The target was signal peptidase I from Streptomyces.

Target sequence: MAETPSRGRSAAGLRPAIAALLGGRLVAVTVRGASMEPAYRDGDRVLVLRRRKALTAGQVVVVERPDGVMRWASPPLPPGSGGTTFRTRQWMIKRVAAAPGDPVPADVLPTWARGTQLRVPPDSLVLLGDNADFSIDSRTVGYFPVARVLGPVLHHRPARQPGPPRA

Starting nanobody (VHH) binder, numbered sequentially along the chain: EVQLVESGGGVVQPGGSLRLSCAASGFIVSKKLLYWYRQAAGIERELIARINIFGFIFYVDSVKGRFTISRDNSENTMYLQMNSLRAEDTGLYYCAKNKPLGPGRGEKIWGQGTLVTVSS

Predicted complex (target, then binder):
């Protein structure tokens, strides 16, 4: 009884308490498409921390989709944006293949995008879908600006079990 | 097994045309991200074109407007039509597809290559 401030929150569930503590910096996103199969499937739910700093290779992030001319139609979301602003944007899920300061991966970027730099520029990312055949990513559009990242995935909840394997 | 076999290379004069073929087995060409690369003597292999399963096509600037990538599902073959050929187009031409090796990891499966020589 004397030390119970966090026990009530633990009994009520961890996710609402984390969201309240972070001031709405946690965003739930539903995965669409096949670009991150087999790790992430269409309909899966992910919990995203709205954070653009300290992104590292191997992390899975949610990023704003470029428009059909390999550019973004709207300015980047300001920090702390929410509500209807998220719903008006198109989002993708991708893996960080290289973060700022990392070596530029061989044969990933188109030659027109690579330039002469040996390392990823300070505000840029190389992003890839795990399922290359179904992914529009840095192989097509070159670098993604860090400012277009919503944040890293913290938690992944599969929507349902895969069907039985076919013989 | 997955296999890619290039053909259609040869000797051609500047301004001429060639059509390269990449015959695939073990997968369906319209269901894979596919690439054309070339390698000139003493130079790293360079991407020149690719096509994804959604039909988005990318060309490097040096070939845009002269080269056309396409697929024929009935022949399970990818093509590269090369027009207005120049001496700097000389090289060994490869097709490729991705081979996933795990989360965030992959390599390419290559064909053997077909030689294109542009000389007067």
């Amino acid at each position: 009884m004397a030390e119970t401030p966090s026990r009530g929150r633990s009994a009520a569930g961890l996710r609402p308490a984390i969201a309240a503590l972070l001031g709405g910096r946690l965003v739930a996103v539903t995965v669409r498409g096949a670009s991150m199969e087999p790790a992430y499937r269409d309909g899966d739910r992910v919990l995203v921390l709205r954070r653009r700093k300290a992104l590292t290779a191997g992390q899975v992030v949610v990023v704003e989709r470029p428009d059909g001319v390999m550019r973004w139609a709207s300015p980047p979301l300001p920090p702390g944006s929410g509500g209807t602003t998220f719903r008006t944007r198109q989002w993708m899920i991708k893996r960080v293949a290289a973060a700022p300061g990392d070596p530029v991966p061989a044969d990933v970027l188109p030659t027109w995008a690579r330039g002469t730099q040996l390392r990823v520029p300070p505000d840029s990312l190389v992003l890839l879908g795990d399922n290359a055949d179904f992914s529009i990513d840095s192989r097509t559009v070159g670098y993604f600006p860090v400012a277009r990242v919503l944040g890293p995935v913290l938690h992944h909840r599969p929507a349902r079990q895969p069907g039985p394997p076919r013989a | 097994e997955v296999q890619l076999v290039e053909s259609g290379g040869g000797v051609v004069q500047p301004g001429g045309s060639l059509r390269l073929s990449c015959a695939a087995s073990g997968f369906i060409v319209s269901k894979k991200l596919l690439y054309w690369y070339r390698q000139a003597a003493g130079i790293e292999r360079e991407l020149i074109a690719r096509i994804n399963i959604f039909g988005f096509i990318f060309y490097v600037d040096s070939v845009k407007g002269r080269f056309t990538i396409s697929r024929d599902n009935s022949e399970n073959t990818m093509y590269l039509q090369m027009n207005s050929l120049r001496a700097e187009d000389t090289g060994l031409y490869y097709c490729a597809k991705n081979k996933p090796l795990g989360p965030g990891r992959g390599e390419k499966i290559w064909g053997q290559g077909t030689l294109v020589t542009v000389s007067s």

All structures here were computed rather than measured, so every effect on binding should be read as a prediction.

## Candidate 1: Gly104His

Gly104, in the binder's CDR3, made a backbone hydrogen bond to target Asp130. With histidine there, the candidate ranked worse than the starting design, which remained the incumbent. No reliable binding pose emerged, perhaps because the ring was hard to accommodate.

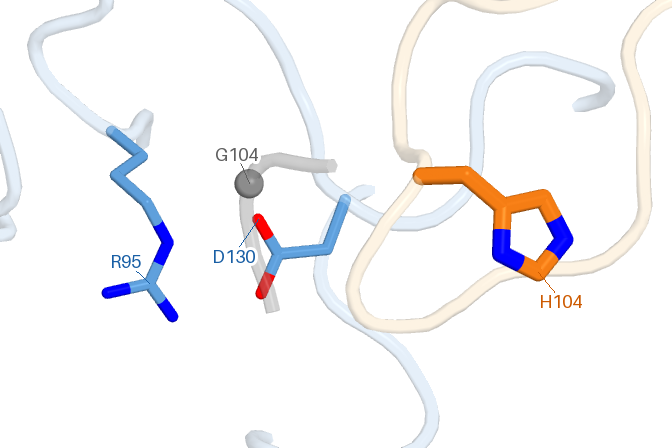
Gly104His is overlaid on the earlier pose, with the old side chain gray, the new one orange, and target Arg95 and Asp130 blue. In every panel, a dashed line is a polar contact in that particular model; some don't hold up in repeat predictions, and the text doesn't count them.

## Candidate 2: Leu33Arg

Arginine replaced CDR1 Leu33, which rested against target Ala132 and hydrogen-bonded through its backbone to target Asp133. The change was predicted to be deleterious. The binder could not be placed with confidence; a long, charged side chain may have suited this small nonpolar contact poorly.

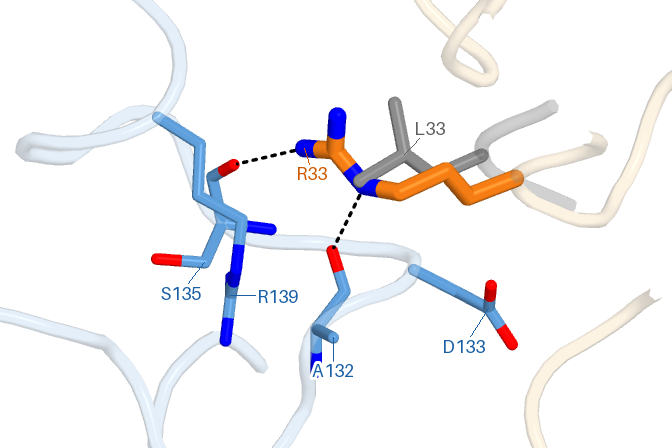
Leu33Arg is shown with target Ala132, Asp133, Ser135 and Arg139.

## Candidate 3: Asn52Val

Asn52 in CDR2, which only grazed target Ile136, became valine. Predicted affinity was lower. The complex had no dependable pose, and so faint an original contact did not explain why.

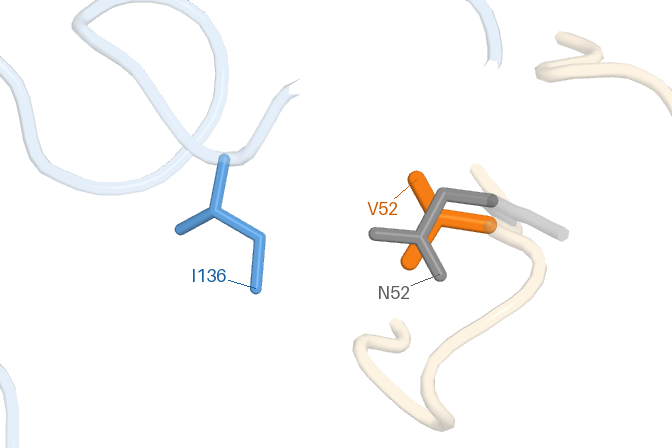
Asn52Val is overlaid on the earlier pose beside target Ile136.

## Candidate 4: Lys32Glu

CDR1 Lys32 lay against target Asp133 and formed a salt bridge with it. Changing it to glutamate gave a predicted loss. No convincing pose remained, plausibly because an attraction had become a repulsion between carboxylates.

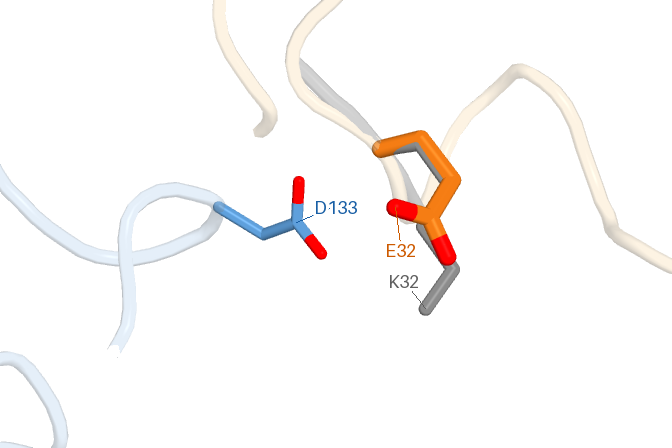
Lys32Glu is overlaid on the earlier pose beside target Asp133.

## Candidate 5: Lys32Tyr

The same binder lysine, the partner of target Asp133, was changed to tyrosine. This candidate ranked worse. Its placement was also uncertain, suggesting that removing the positive charge was costly even without adding a negative one.

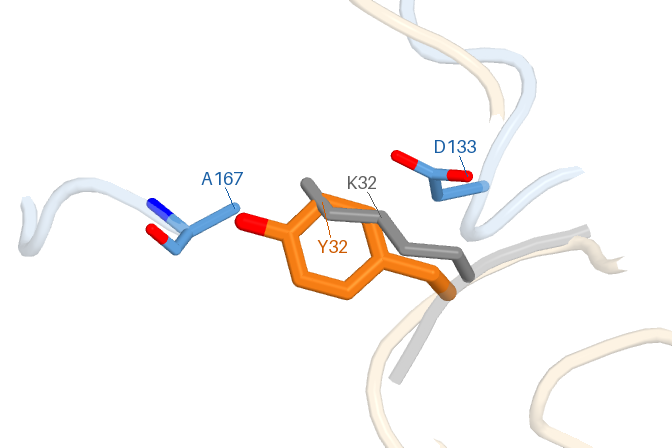
Lys32Tyr is shown with target Asp133 and Ala167.

## Candidate 6: Asn52Leu and Pro103Asp

Two binder residues changed together: Asn52, which brushed target Ile136, and CDR3 Pro103, which brushed target Arg95 and Asp130. The pair was predicted to be deleterious, leaving the starting design as the incumbent. There was no trustworthy pose to inspect, and neither change could be blamed individually.

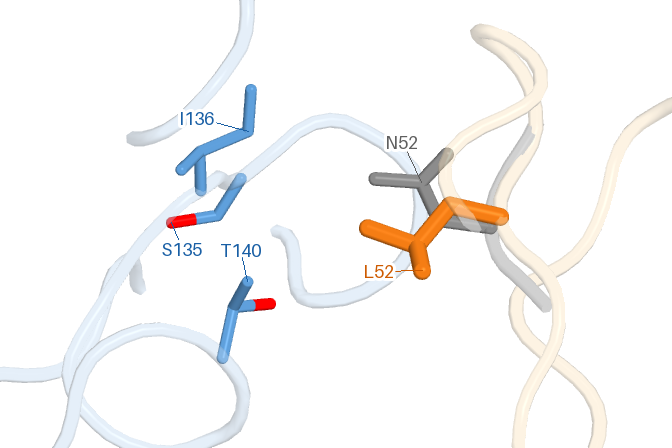
Asn52Leu is overlaid on the earlier pose near target Ser135, Ile136 and Thr140.

## Candidate 7: Gly106Tyr

Tyrosine replaced CDR3 Gly106, which had no consistent contact with the target. The candidate ranked better and became the incumbent. The tyrosine lightly touched target Asp130, Ala132 and Arg139, while binder Arg50 gained a hydrogen bond to the backbone of target Asp107. With such light direct contacts, the benefit may have come partly from steadying the loop.

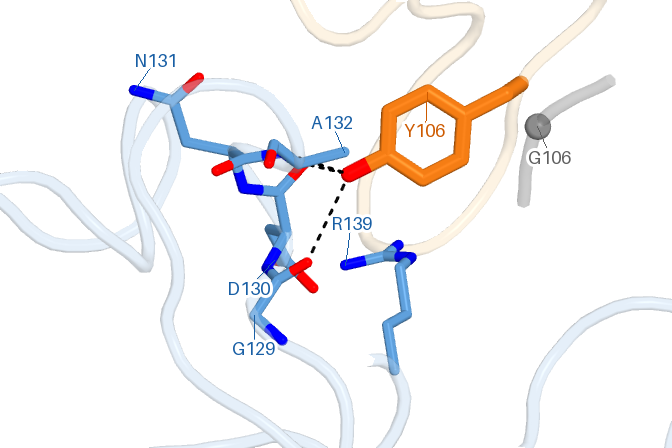
Gly106Tyr is shown with target Gly129, Asp130, Asn131, Ala132 and Arg139.

## Candidate 8: Arg50Gly

CDR2 Arg50 hydrogen-bonded to the target backbone at Asp107, Val108 and Arg139, and also leaned on that arginine. Reducing it to glycine lowered predicted affinity.

The position lost steady contact and the binder shifted. Binder Leu47 met target Pro110, and binder Phe56 left target Thr140 for Asp67 and Gly68. Binder Leu33 and Gly104 lost their respective contacts with target Ala132 and Asp130. Arginine can donate hydrogen bonds to several backbone carbonyls at once, which probably helped fix the binder's orientation.

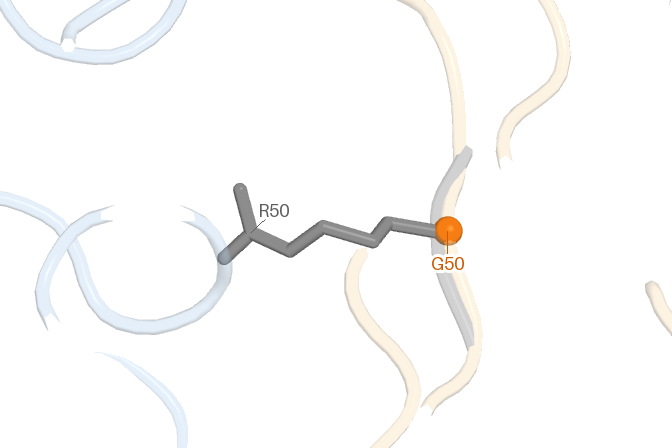
Arg50Gly is shown with the old binder overlaid on the new pose and no target residue near enough to draw.

## Candidate 9: Phe56Ala

Phe56 in CDR2, packed against target Ile136 and Thr140, was trimmed to alanine. A large predicted loss followed. No reliable pose was found, and a methyl group likely could not cover the surface that the ring had buried.

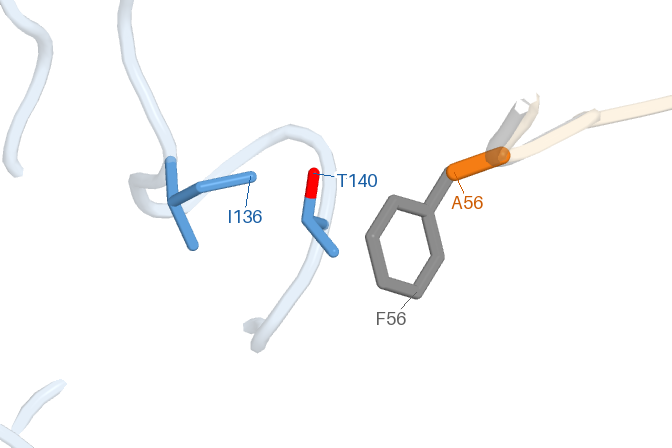
Phe56Ala is overlaid on the earlier pose beside target Ile136 and Thr140.

## Candidate 10: Pro103Trp

Binder Pro103, in glancing contact with target Arg95 and Asp130, became tryptophan. The candidate ranked worse than the incumbent. The much larger side chain still only skimmed the same residues, so the loop may have given up proline's rigidity for no added packing.

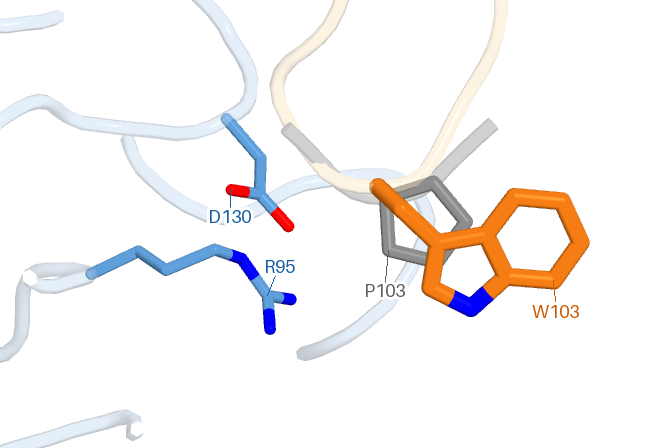
Pro103Trp is shown with target Arg95 and Asp130.

## Candidate 11: Gly104Leu

Leucine replaced binder Gly104, whose backbone hydrogen-bonded to target Asp130. Predicted affinity was higher, and the change joined Gly106Tyr in the incumbent.

In place of that bond, Leu104 packed against Arg95 and Ala97 on a target strand. Binder Pro103 settled against target Arg95 and Asp130, and binder Tyr106 against target Leu128. Leucine seemed to suit the nonpolar surface offered by an alanine and the aliphatic stem of an arginine.

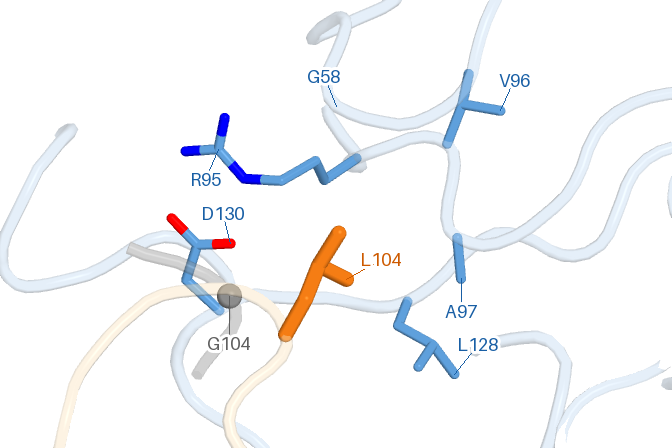
Gly104Leu is shown with target Gly58, Arg95, Val96, Ala97, Leu128 and Asp130.

## Candidate 12: Leu104Trp

Binder Leu104, seated on target Arg95 and Ala97, was enlarged to tryptophan. This was predicted to be strongly deleterious, so leucine stayed.

Tryptophan kept only the Arg95 contact. Binder Pro103 lost its packing with target Asp130. Binder Tyr106 moved from target Leu128 to Ala132 and hydrogen-bonded to the target backbone at Asp130 and Ala132. Together with the histidine result, this suggested that rigid rings fitted the site poorly.

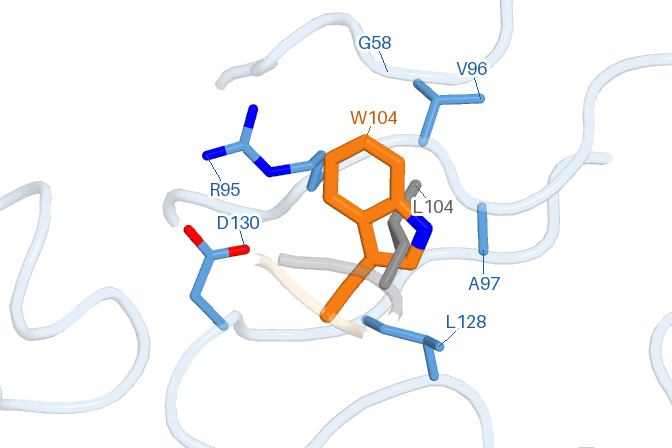
Leu104Trp is shown with target Gly58, Arg95, Val96, Ala97, Leu128 and Asp130.

## Candidate 13: Phe58Asp and Asn98Ile

CDR2 Phe58, which lay against target Pro110 and Thr111, became aspartate. CDR3 Asn98, which grazed target Ala132 and Asp133, became isoleucine. The result was a predicted gain, and both changes entered the incumbent.

Asp58 still packed against target Pro110 and hydrogen-bonded to the backbone and side chain of target Thr111, whereas Ile98 merely brushed target Ala132. Binder Arg50 added a bond to the backbone of target Leu109, although binder Pro103 and Tyr106 loosened from target Asp130 and Leu128, respectively. Thr111 begins a helix, where an exposed backbone amide can suit a carboxylate. That offered a plausible reason, but this candidate did not separate the two changes.

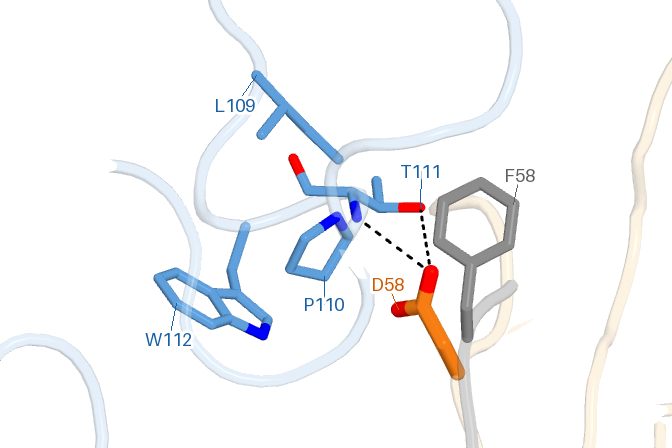
Phe58Asp is shown with target Leu109, Pro110, Thr111 and Trp112.

## Candidate 14: Lys32Ile

Isoleucine replaced binder Lys32, which was still salt-bridged to target Asp133. Predicted affinity was far lower.

Ile32 packed against Asp133 but could not pair with its charge. Binder Leu33 lost its backbone bond to that aspartate, and target Asp107 lost its contacts with binder Leu47 and Arg50. A new salt bridge from binder Lys97 to Asp133 did not compensate, nor did added packing by binder Ile98 and Pro103. Every replacement tried thus pointed to a need for positive charge at position 32 itself.

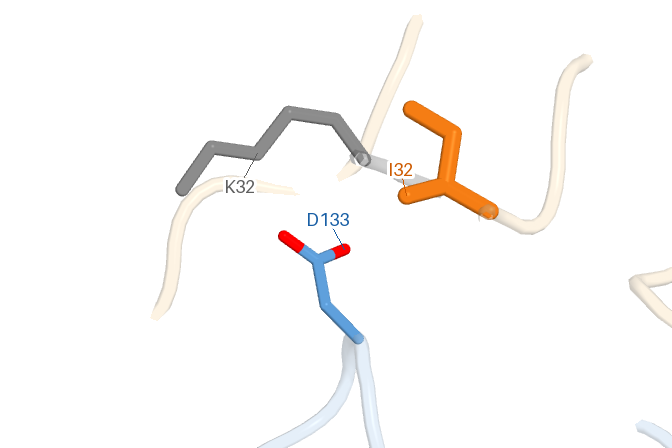
Lys32Ile is shown with target Asp133.

## Candidate 15: Asp58Tyr

Binder Asp58, which touched target Pro110 and bonded to the backbone and side chain of target Thr111, became tyrosine. The candidate ranked far worse.

Tyrosine preserved the packing and the side-chain bond, but not the bond to the backbone. The bonds from binder Tyr59 to target Thr111 and from binder Arg50 to target Leu109 also disappeared, while binder Leu33, Phe56 and Asp61 gained packing. This single change supported the inference that a compact carboxylate organized the hydrogen bonds around the helix start.

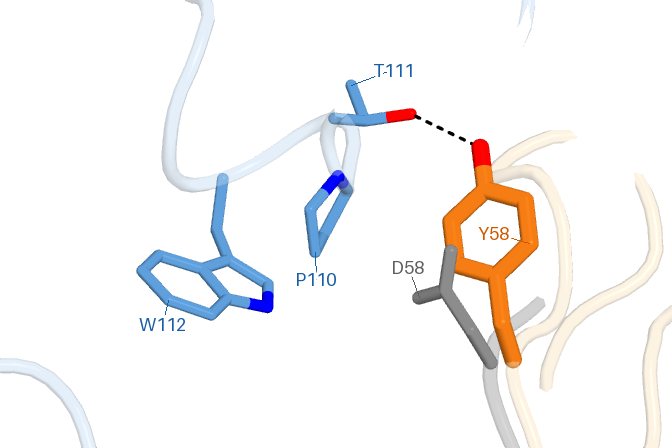
Asp58Tyr is shown with target Pro110, Thr111 and Trp112.

## Candidate 16: Lys31Glu and Leu104Phe

CDR1 Lys31, in faint contact with target Asp133 and Phe134, became glutamate, while binder Leu104, on target Arg95 and Ala97, became phenylalanine. Together they produced a large predicted loss.

Phe104 kept leucine's partners and also reached target Val96 and Leu128, while Glu31 just grazed target Asp133. Binder Val60 met target Thr111, but target Asp107 lost a hydrogen bond from binder Tyr37 and packing from binder Leu47. Repulsion near Asp133, a ring that displaced the binder, or both could have been responsible.

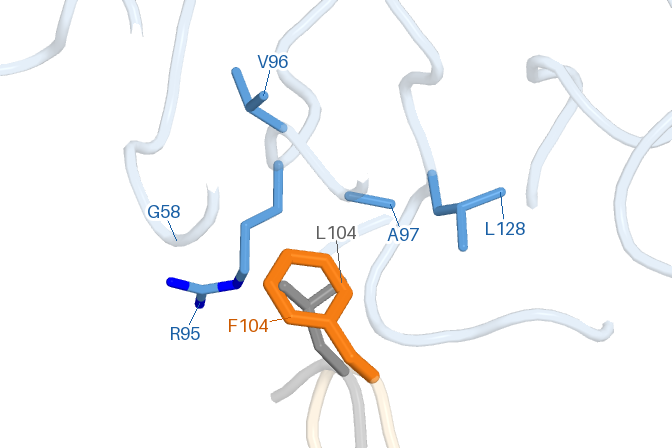
Leu104Phe is shown with target Gly58, Arg95, Val96, Ala97 and Leu128.

## Candidate 17: Ile98Asn and Tyr106Arg

Binder Ile98, which brushed target Ala132, reverted to asparagine, and binder Tyr106, which brushed target Leu128 and Arg139, became arginine. The pair was predicted to be roughly neutral, and the incumbent was kept.

Asn98 lightly touched target Ala132 and Asp133. Binder Arg106 hydrogen-bonded to the backbone of target Ala106 and lay against target Val108. Both positions may have been tolerant, or opposing effects may have cancelled.

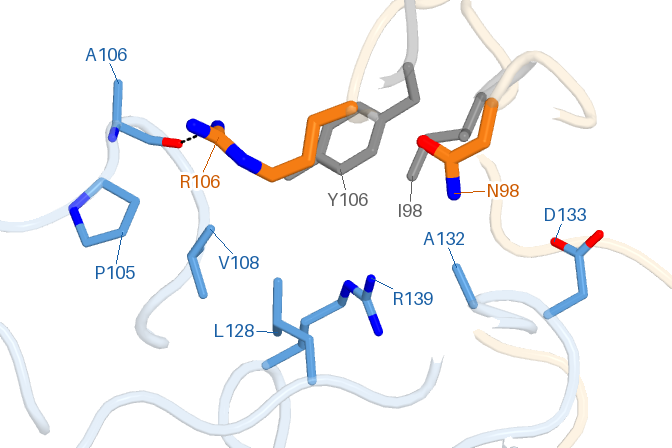
Tyr106Arg and Ile98Asn are shown with target residues including Ala106, Val108, Leu128, Ala132, Asp133 and Arg139.

## The final incumbent

Candidate 13 was the best design overall, carrying Phe58Asp, Asn98Ile, Gly104Leu and Gly106Tyr. It ranked far better than the start, and its interface was predicted with moderate confidence.

Final sequence: EVQLVESGGGVVQPGGSLRLSCAASGFIVSKKLLYWYRQAAGIERELIARINIFGFIDYVDSVKGRFTISRDNSENTMYLQMNSLRAEDTGLYYCAKIKPLGPLRYEKIWGQGTLVTVSS

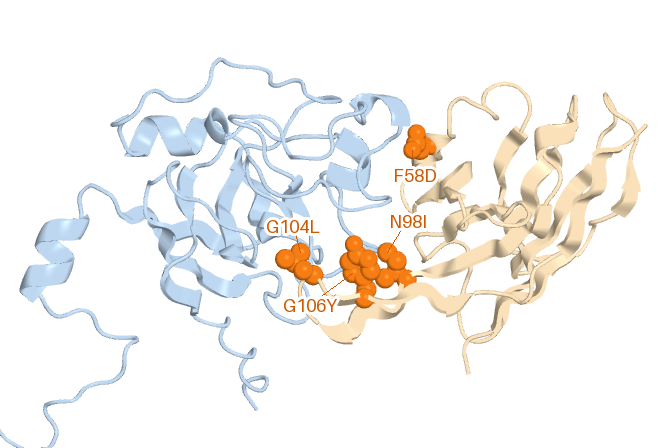
The whole final complex is shown with the target pale blue, the binder pale orange, and side chains that differ from the start as orange spheres.

## What the predictions favored

The predictions favored a binder with precisely placed polar anchors: Lys32 paired with target Asp133, Arg50 bonded to the target backbone at Asp107 through Leu109 and at Arg139, and Asp58 engaged target Thr111 alongside the backbone of binder Tyr59.

For packing, they favored an aromatic ring at binder position 56 against target Thr140, and a medium aliphatic side chain at 104 against target Arg95 and Ala97. Binder Leu33, Asn52 and Pro103 were best left alone, while positions 98 and 106 appeared more permissive, although tyrosine ranked above glycine at 106. Binder Ile53 and Phe54 covered the target loop around Phe134, and framework Tyr37 and Leu47 met target Asp107, but none of these was varied.

The predictions disfavored removing the charge at binder position 32, truncating Arg50 or Phe56, exchanging Asp58 for tyrosine, and placing a ring at 104. Extra packing elsewhere did not rescue candidates that had lost one of the polar anchors.